Mutating a nanobody against an AtuA-like protein

Target, an AtuA-like ferredoxin-fold domain-containing protein from Actinomycetota: MDSVAPTGEVNVVPAAGPDADRPDGETTAVPIGRVVGARSGDKGGNANLGVFARTPAGWAWLDWFLTTDRLRTLLPEAADLKVDRYRLPNLMSLNFVIHGILQEGVAASTRQDGQAKGLGEWLRSRVVDVPVELLG

Starting nanobody: QVQLQESGGGLVQAGGSLRLSCAASGYTDSIEAIGWYRQAPGKEREFVAAIRWDGDTLYADSVKGRFTISRDNAKNTVYLQMNSLKPEDTAVYYCAAYRPDGSFRLYWGQGTQVTVSS

The predicted pose of the binder on its target:
Amino acid sequence: MDSVAPTGEVNVVPAAGPDADRPDGETTAVPIGRVVGARSGDKGGNANLGVFARTPAGWAWLDWFLTTDRLRTLLPEAADLKVDRYRLPNLMSLNFVIHGILQEGVAASTRQDGQAKGLGEWLRSRVVDVPVELLG
Amino acid sequence: QVQLQESGGGLVQAGGSLRLSCAASGYTDSIEAIGWYRQAPGKEREFVAAIRWDGDTLYADSVKGRFTISRDNAKNTVYLQMNSLKPEDTAVYYCAAYRPDGSFRLYWGQGTQVTVSS
């Protein structure tokens, strides 16, 4: 099973329960890119969107915050699409597969190169409530 | 598709050092991270270290301070410098690359044996 390391490996930071890990502190509205990086690409009409934190505290927040439903809200192009979410805790990263976002035939393939490569930057530009403690 | 070739394994005495290399070839665009895993006989494959495309590094607690991962982008090669080796570091070391492409996928090398004698 060649997915053992990234998807089947439980080398996660020990999870507190959802309430213990949920930030209760002060937040401020800033682009999510202040605290995460993102990289996207495409294959076969789908987009892959990697989102990663740079610190363990940022990863705990990101893993809690960025559900598939939240992603659909932040990227309206994905609102009605199947989105699979994969955790890569050893890399403090999430990977999303957004199915069908580039599936409008041949014309979509020329747009998908630009559009899929831009999804990461589009996500990073979205304003969300970020815990002040992650902003340094 | 991505091919990974490990090298640099061998036999070394405890306290010694080895440097592993992982050369990536083929379609290497958009590799998000390259890392090392290891597997001792009878045990599950475990994470050792990784370096992301932007240069950030991650380490398992058991190797922090002893191992250093680095990358030479011109050669598409990732290195694992292993210092202060212990017998419990004995394992087959596998290079792995994470490349987001249409479906979630992790690419593996064939592995290189590291044996640390006491």

The target site includes strand residues Arg39, Lys43, Asn48, Phe52, Tyr86, Leu88 and Asn95, helix residues Asn90 and Leu91, and loop residues Glu9, Ala53, Arg54 and Met92. All structures and binding effects here are computed, not measured. Numbering runs sequentially along each chain, not by an antibody scheme. Every mutation is in the nanobody, and each variant is built on and compared with the best design so far, initially the starting sequence.

Problem: The starting nanobody has no reliable pose, so its contacts are unknown. What does Arg52His + Leu106Ser, in CDR2 and CDR3 respectively, do?

Solution: Predicted affinity falls. The pose remains uncertain, so no contact explains the loss.

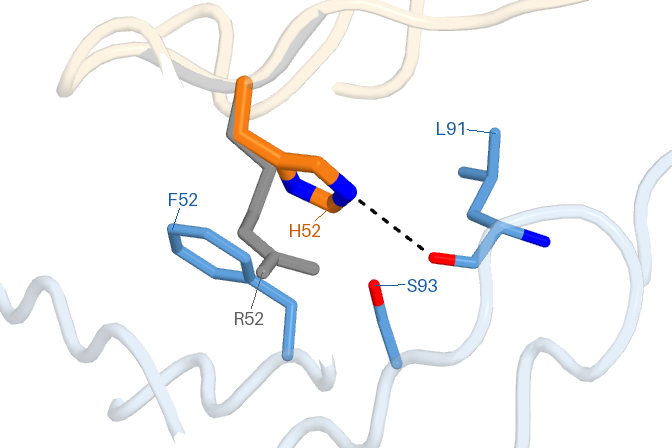
Arg52His near target Phe52, Leu91 and Ser93, with the old binder overlaid on the new pose; close-ups show old side chains gray, new ones orange and target residues blue. These views use one predicted model apiece and draw its polar contacts as dashes; the discussion ignores those that don't recur across predictions.

Problem: With contacts still unknown, how does Trp53Val in CDR2 + Gly102Lys in CDR3 fare?

Solution: Predicted binding is weaker. Again no dependable pose emerges, and the two effects cannot be separated.

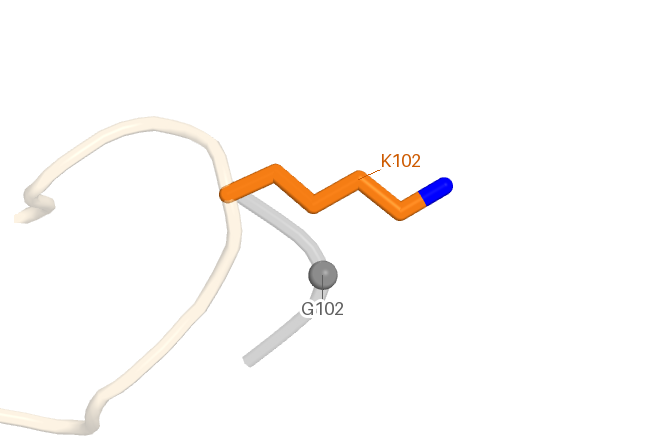
Gly102Lys, with the old binder overlaid on the new pose and no target residue near enough to draw.

Problem: What happens with Arg52Tyr alone, which trades a positive charge for an aromatic ring?

Solution: The calculation disfavors it. Arginine seems to supply something tyrosine cannot, but without a settled pose the reason is unclear.

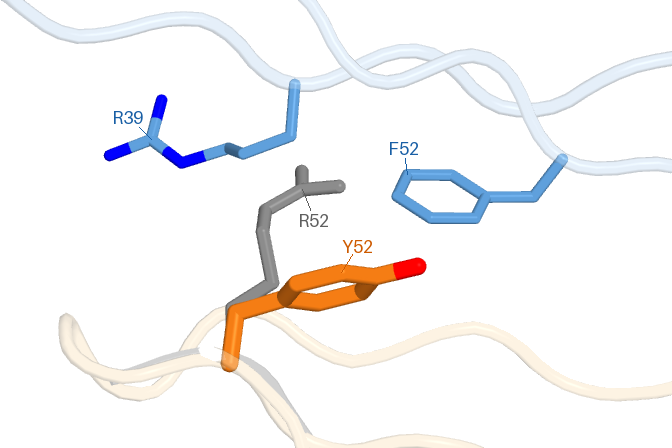
Arg52Tyr near target Arg39 and Phe52, with the old binder overlaid on the new pose.

Problem: Ser103 in CDR3 has no established contacts either. What follows from Ser103Gly?

Solution: Predicted affinity rises, and this becomes the best design so far. A credible pose appears, with the Gly103 backbone hydrogen-bonded to target Asn95. Glycine's flexibility and lack of a side chain may let the loop approach that strand.

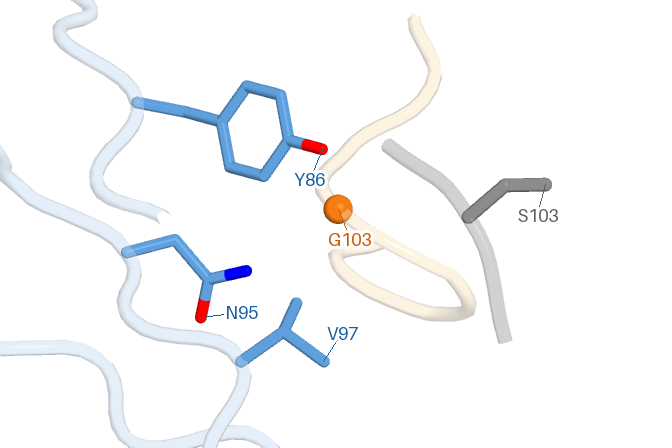
Ser103Gly near target Tyr86, Asn95 and Val97, with the old binder overlaid on the new pose.

Problem: Arg105 in CDR3 makes no consistent contact with the target. What is the effect of Arg105Lys?

Solution: Predicted binding is essentially unchanged, and arginine stays. The lysine grazes target Val10, and binder Tyr98 gains a hydrogen bond to target Asn90. Keeping the charge at a little-used position probably makes scant difference.

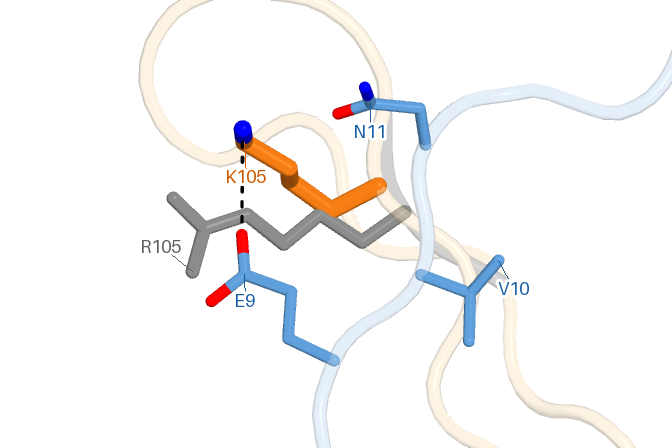
Arg105Lys beside target Glu9, Val10 and Asn11.

Problem: Tyr98 in CDR3 rests against target Leu88 and Leu91. How does Tyr98Gly compare?

Solution: Predicted affinity falls sharply, and the pose becomes unreliable. Removing the side chain probably uncovers the leucines and may loosen the loop.

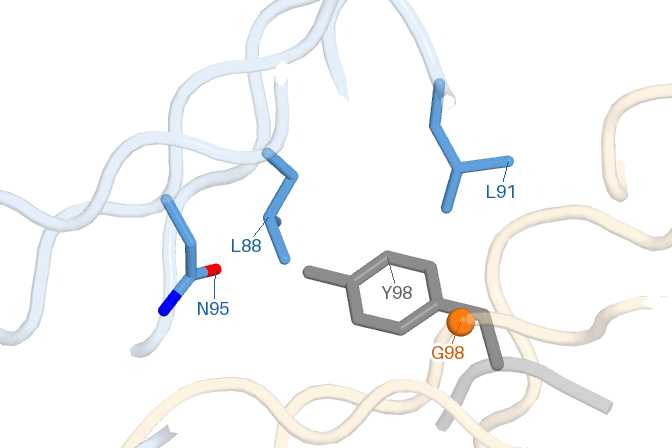
Tyr98Gly beside target Leu88, Leu91 and Asn95.

Problem: Asp101 in CDR3 lightly touches target Lys43 and Asn48. What does Asp101Tyr do?

Solution: Predicted binding weakens. The pose moves and the ring lies against target Lys43, but that packing apparently cannot replace a negative charge near the lysine.

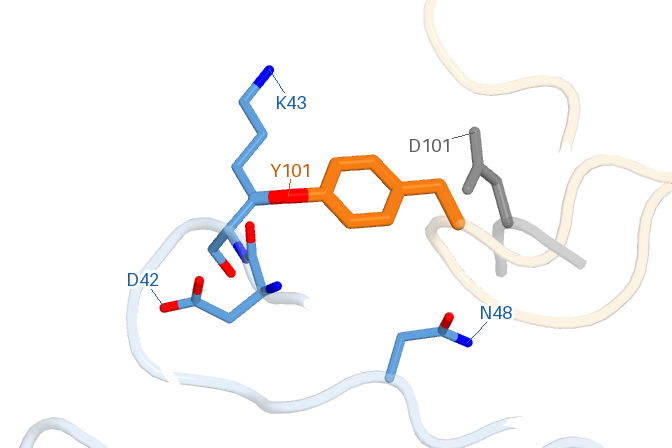
Asp101Tyr beside target Asp42, Lys43 and Asn48.

Problem: Asp54 in CDR2 forms a salt bridge with target Arg54. In CDR3, Tyr98 covers target Leu88 and Leu91, while Tyr107 has no regular contact. What comes of Asp54Ser + Tyr98Lys + Tyr107His?

Solution: The calculation strongly disfavors the trio and finds no reliable pose. Losing the salt bridge and putting a charge beside the leucines are both plausible causes, but neither is isolated.

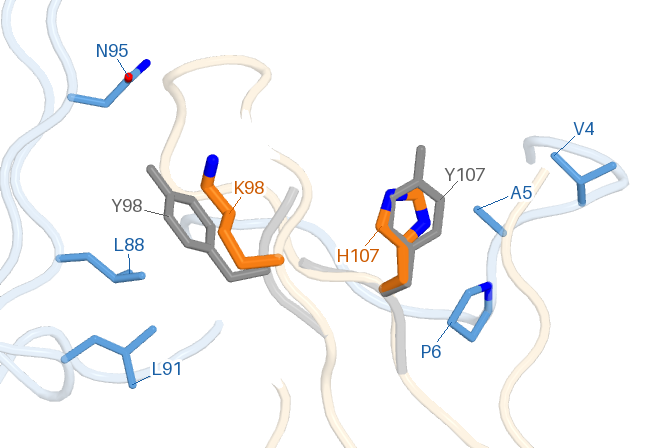
Tyr98Lys + Tyr107His overlaid on the earlier pose, near target Val4, Ala5, Pro6, Leu88 and Leu91.

Problem: Binder Arg52 now lies against target Phe52 and hydrogen-bonds to the backbone of target Ala53 and Leu91. How does Arg52Thr fare?

Solution: Predicted binding is much weaker, and the pose is no longer dependable. Arginine can both cover a ring and donate hydrogen bonds at a distance. Threonine is probably too short, and the histidine and tyrosine tried earlier also lack that long, multi-donor side chain.

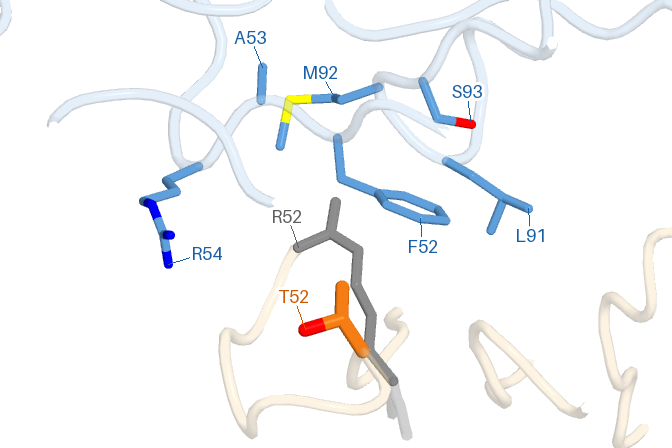
Arg52Thr beside target Phe52, Ala53, Arg54 and Leu91.

Problem: Glu32 in CDR1 grazes target Arg39. In CDR3, Phe104 presses on target Tyr86 and Leu88, and Leu106 brushes target Gly8 and Val10. What does Glu32Ile + Phe104Leu + Leu106Ile do?

Solution: The calculation favors it, and all three mutations are carried forward. In a shifted pose, Ile32 meets target Phe52, Leu104 rests on target Leu88, and Ile106 contacts target Val10 and Val12. Better nonpolar fit is a likely reason, though no single mutation can take the credit.

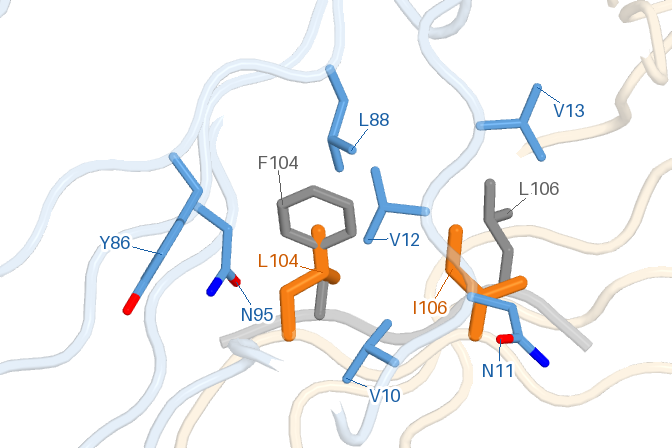
Phe104Leu + Leu106Ile beside target Val10, Val12, Tyr86 and Leu88.

Problem: Asp29 in CDR1 has a backbone hydrogen bond with target Arg39. Tyr98 covers target Leu88 and Leu91 and hydrogen-bonds to target Asn90. What about Asp29Glu + Tyr98Val?

Solution: Predicted affinity holds about level, so neither is kept. Glu29 has no lasting contact, and Val98 only skims target Leu88. However, the pose shifts, binder Gly103 regains its bond to target Asn95, and binder Leu104 reaches target Tyr86. These gains may offset the losses, with valine keeping position 98 nonpolar.

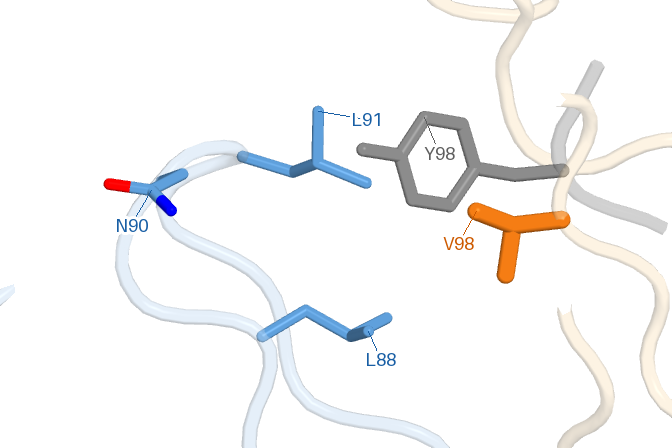
Tyr98Val beside target Leu88, Asn90 and Leu91.

Problem: Pro100 in CDR3 sits against target Asn48. What is the result of Pro100Leu?

Solution: Predicted binding is stronger, giving a new best design so far. Leu100 contacts target Asn48 and Asn95, and its backbone hydrogen-bonds to the former. As the pose adjusts, binder Leu104 gains packing and a backbone-to-backbone hydrogen bond with target Val12, and framework Tyr94 meets target Ala5. Leucine's longer reach and freer backbone, with an NH that proline lacks, may both help.

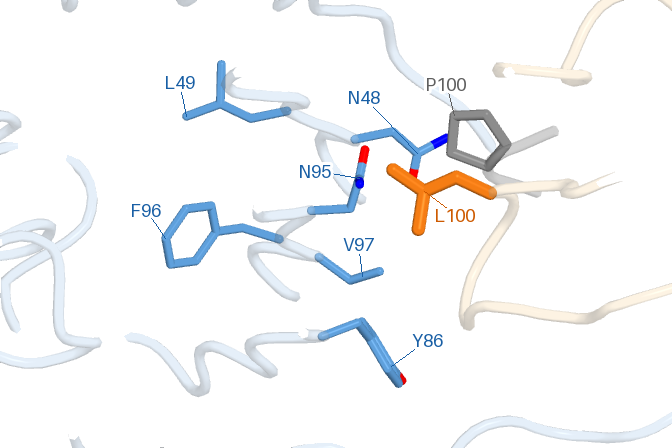
Pro100Leu beside target Asn48, Tyr86, Asn95 and Val97.

Problem: Leu58 in CDR2 lies on target Leu91 and Met92. Arg105 now packs and forms a salt bridge with target Glu9, and hydrogen-bonds to target Asn11. How does Leu58Asn + Arg105Lys compare?

Solution: Predicted affinity drops steeply. Asn58 contacts target Asn90 and Leu91, while Lys105 merely brushes target Glu9 and Val10. Binder Leu104 loses its bond to target Val12, and binder Trp108 and Gln110 leave target Thr7. A polar group on a nonpolar patch may be costly, as may replacing Arg105 now that it has partners.

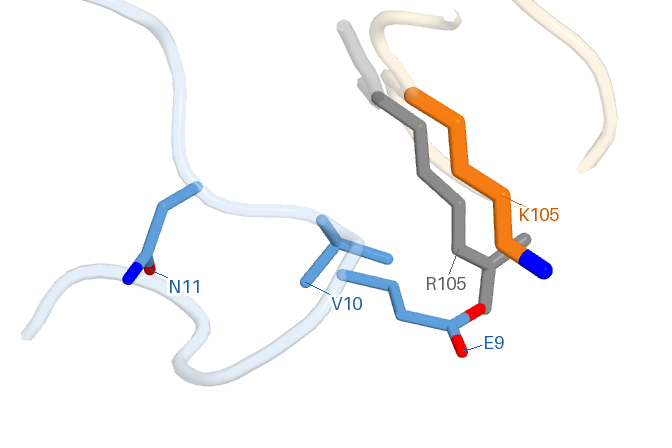
Arg105Lys beside target Glu9, Val10 and Asn11.

Problem: Tyr98 still covers target Leu88 and Leu91. What does Tyr98Glu do?

Solution: It is heavily disfavored by the calculation. Glu98 retains only target Leu91, and the pose moves. Binder Asp54 and Asp56 gain salt bridges with target Arg54, but the contacts with target Ala5 and Val12 disappear. Taken with the glycine, lysine and valine variants, this suggests position 98 needs an uncharged, hydrophobic side chain.

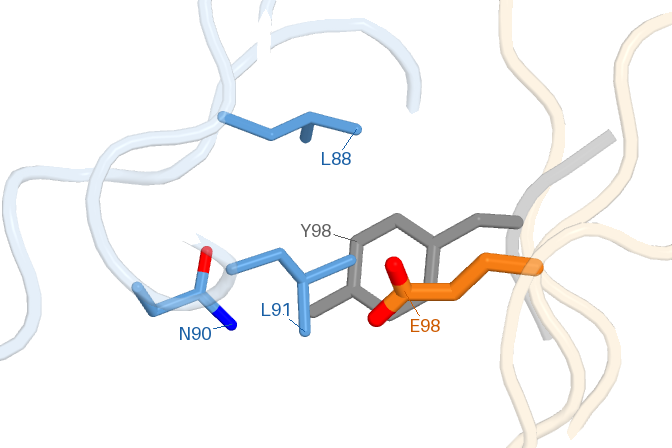
Tyr98Glu beside target Leu88, Asn90 and Leu91.

Problem: Ile32 now only grazes target Arg39, Leu88 and Asn95. Leu104 contacts target Val12, Tyr86 and Leu88, with a backbone bond to that valine. What happens with Ile32Glu + Leu104Phe, the starting residues?

Solution: Predicted affinity falls. In a changed pose, Glu32 skims target Arg39 and Phe52, and Phe104 lies on target Leu88 and Asn95. Binder Asp56 pairs with target Arg54 and binder Gly103 bonds to target Asn95, but binder Ala33 leaves target Leu91, and binder Trp53 leaves target Ala38 and Phe52. Ile32, Leu104 or both probably support better packing.

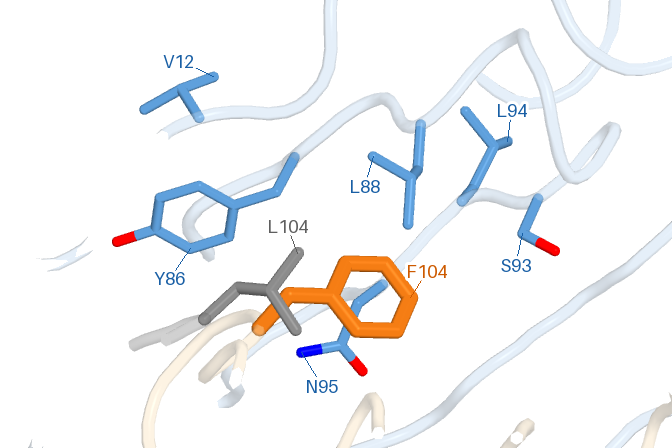
Leu104Phe beside target Val12, Tyr86, Leu88 and Asn95.

Problem: In CDR3, Arg99 sits near the like-charged target Lys43, and Gly102 lightly touches target Asn48, Val97 and His99. How does Arg99Asp + Gly102Asn fare?

Solution: Predicted affinity rises, and both are kept. Asp99 has no steady partner, and Asn102 just brushes target Lys43, Tyr86 and Val97. The pose shifts, joining binder Asp29, Ile32 and Gly103 to target Arg39, Phe52 and Asn95 respectively, while binder Tyr37, Trp53 and Tyr94 lose contacts. Relief of charge repulsion is a plausible, though unisolated, cause.

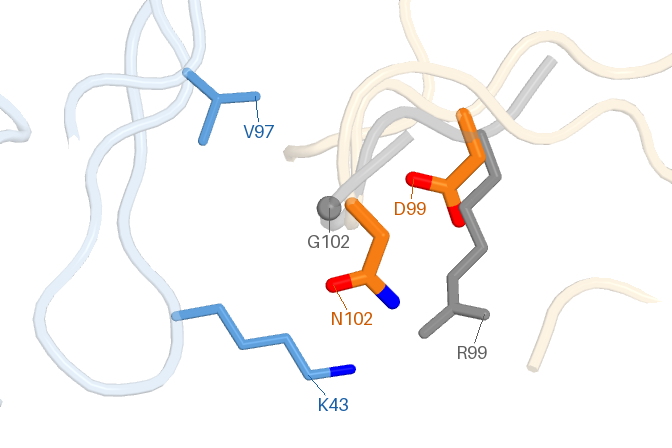
Arg99Asp + Gly102Asn beside target Lys43 and Val97.

Problem: Asp56 in CDR2 makes only slight contact with target Ala53 and Arg54. What is the effect of Asp56Leu?

Solution: Predicted binding strengthens, so Leu56 is carried forward. The pose adjusts and the leucine settles against target Arg54. Arginine has a hydrocarbon stem, and covering it may be worth more than a loosely placed opposite charge.

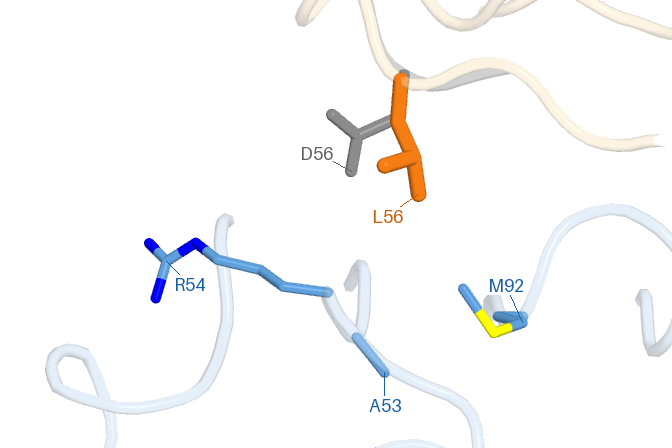
Asp56Leu beside target Ala53, Arg54 and Met92.

Problem: In CDR1, Asp29 forms a salt bridge with target Arg39, and Ala33 touches target Leu91. What does Asp29Arg + Ala33Phe do?

Solution: Predicted binding is far weaker. Arg29 packs and makes a backbone hydrogen bond with target Arg39, but brings like charges together. Phe33 contacts target Phe52 and Leu91. In the shifted pose, binder Phe47 and Tyr98 gain packing, but binder Arg52 loses its packing against target Leu91, and binder Leu100 and Gly103 lose their bonds to target Asn95. Repulsion, crowding or both may be responsible.

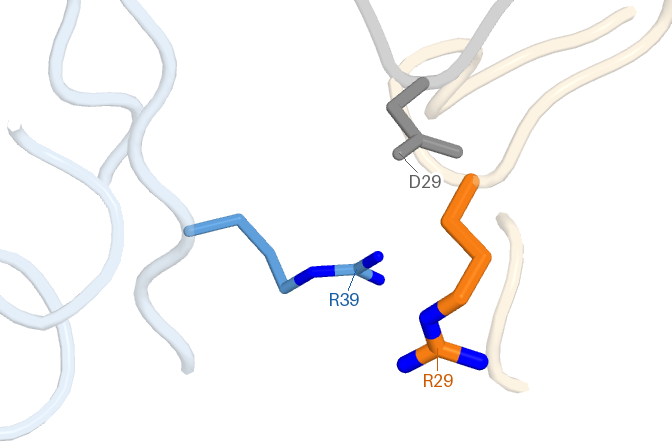
Asp29Arg beside target Arg39.

The best design overall carries Glu32Ile + Asp56Leu + Arg99Asp + Pro100Leu + Gly102Asn + Ser103Gly + Phe104Leu + Leu106Ile. Its predicted binding is far stronger than the starting nanobody's, and its interface is modelled with confidence.

Final nanobody: QVQLQESGGGLVQAGGSLRLSCAASGYTDSIIAIGWYRQAPGKEREFVAAIRWDGLTLYADSVKGRFTISRDNAKNTVYLQMNSLKPEDTAVYYCAAYDLDNGLRIYWGQGTQVTVSS

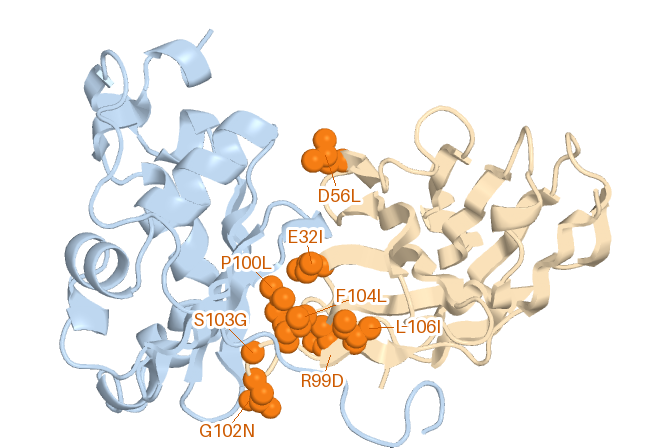
The final complex, with the target pale blue, the binder pale orange and the mutated side chains as orange spheres.

The predictions favor hydrophobic cover for the target's Phe52, Leu88, Leu91 and Met92, supplied by binder Ile32, Ala33, Trp53, Leu58, Tyr98 and Leu104. Within that patch they favor arginine at binder position 52, which both packs and bonds to the target backbone. Target Asn48 and Asn95 suit a close-lying CDR3 with leucine at 100 and glycine at 103. Around the edge, binder Asp29 and Asp101 pair with target Arg39 and Lys43, while leucine at 56 is preferred against target Arg54.

The predictions argue against replacing binder Arg52 or Asp101, and against glycine or a charge at 98. Less certainly, because the mutations came in pairs, they discourage positive charges at 29 and 99, bulk at 33 and a polar residue at 58.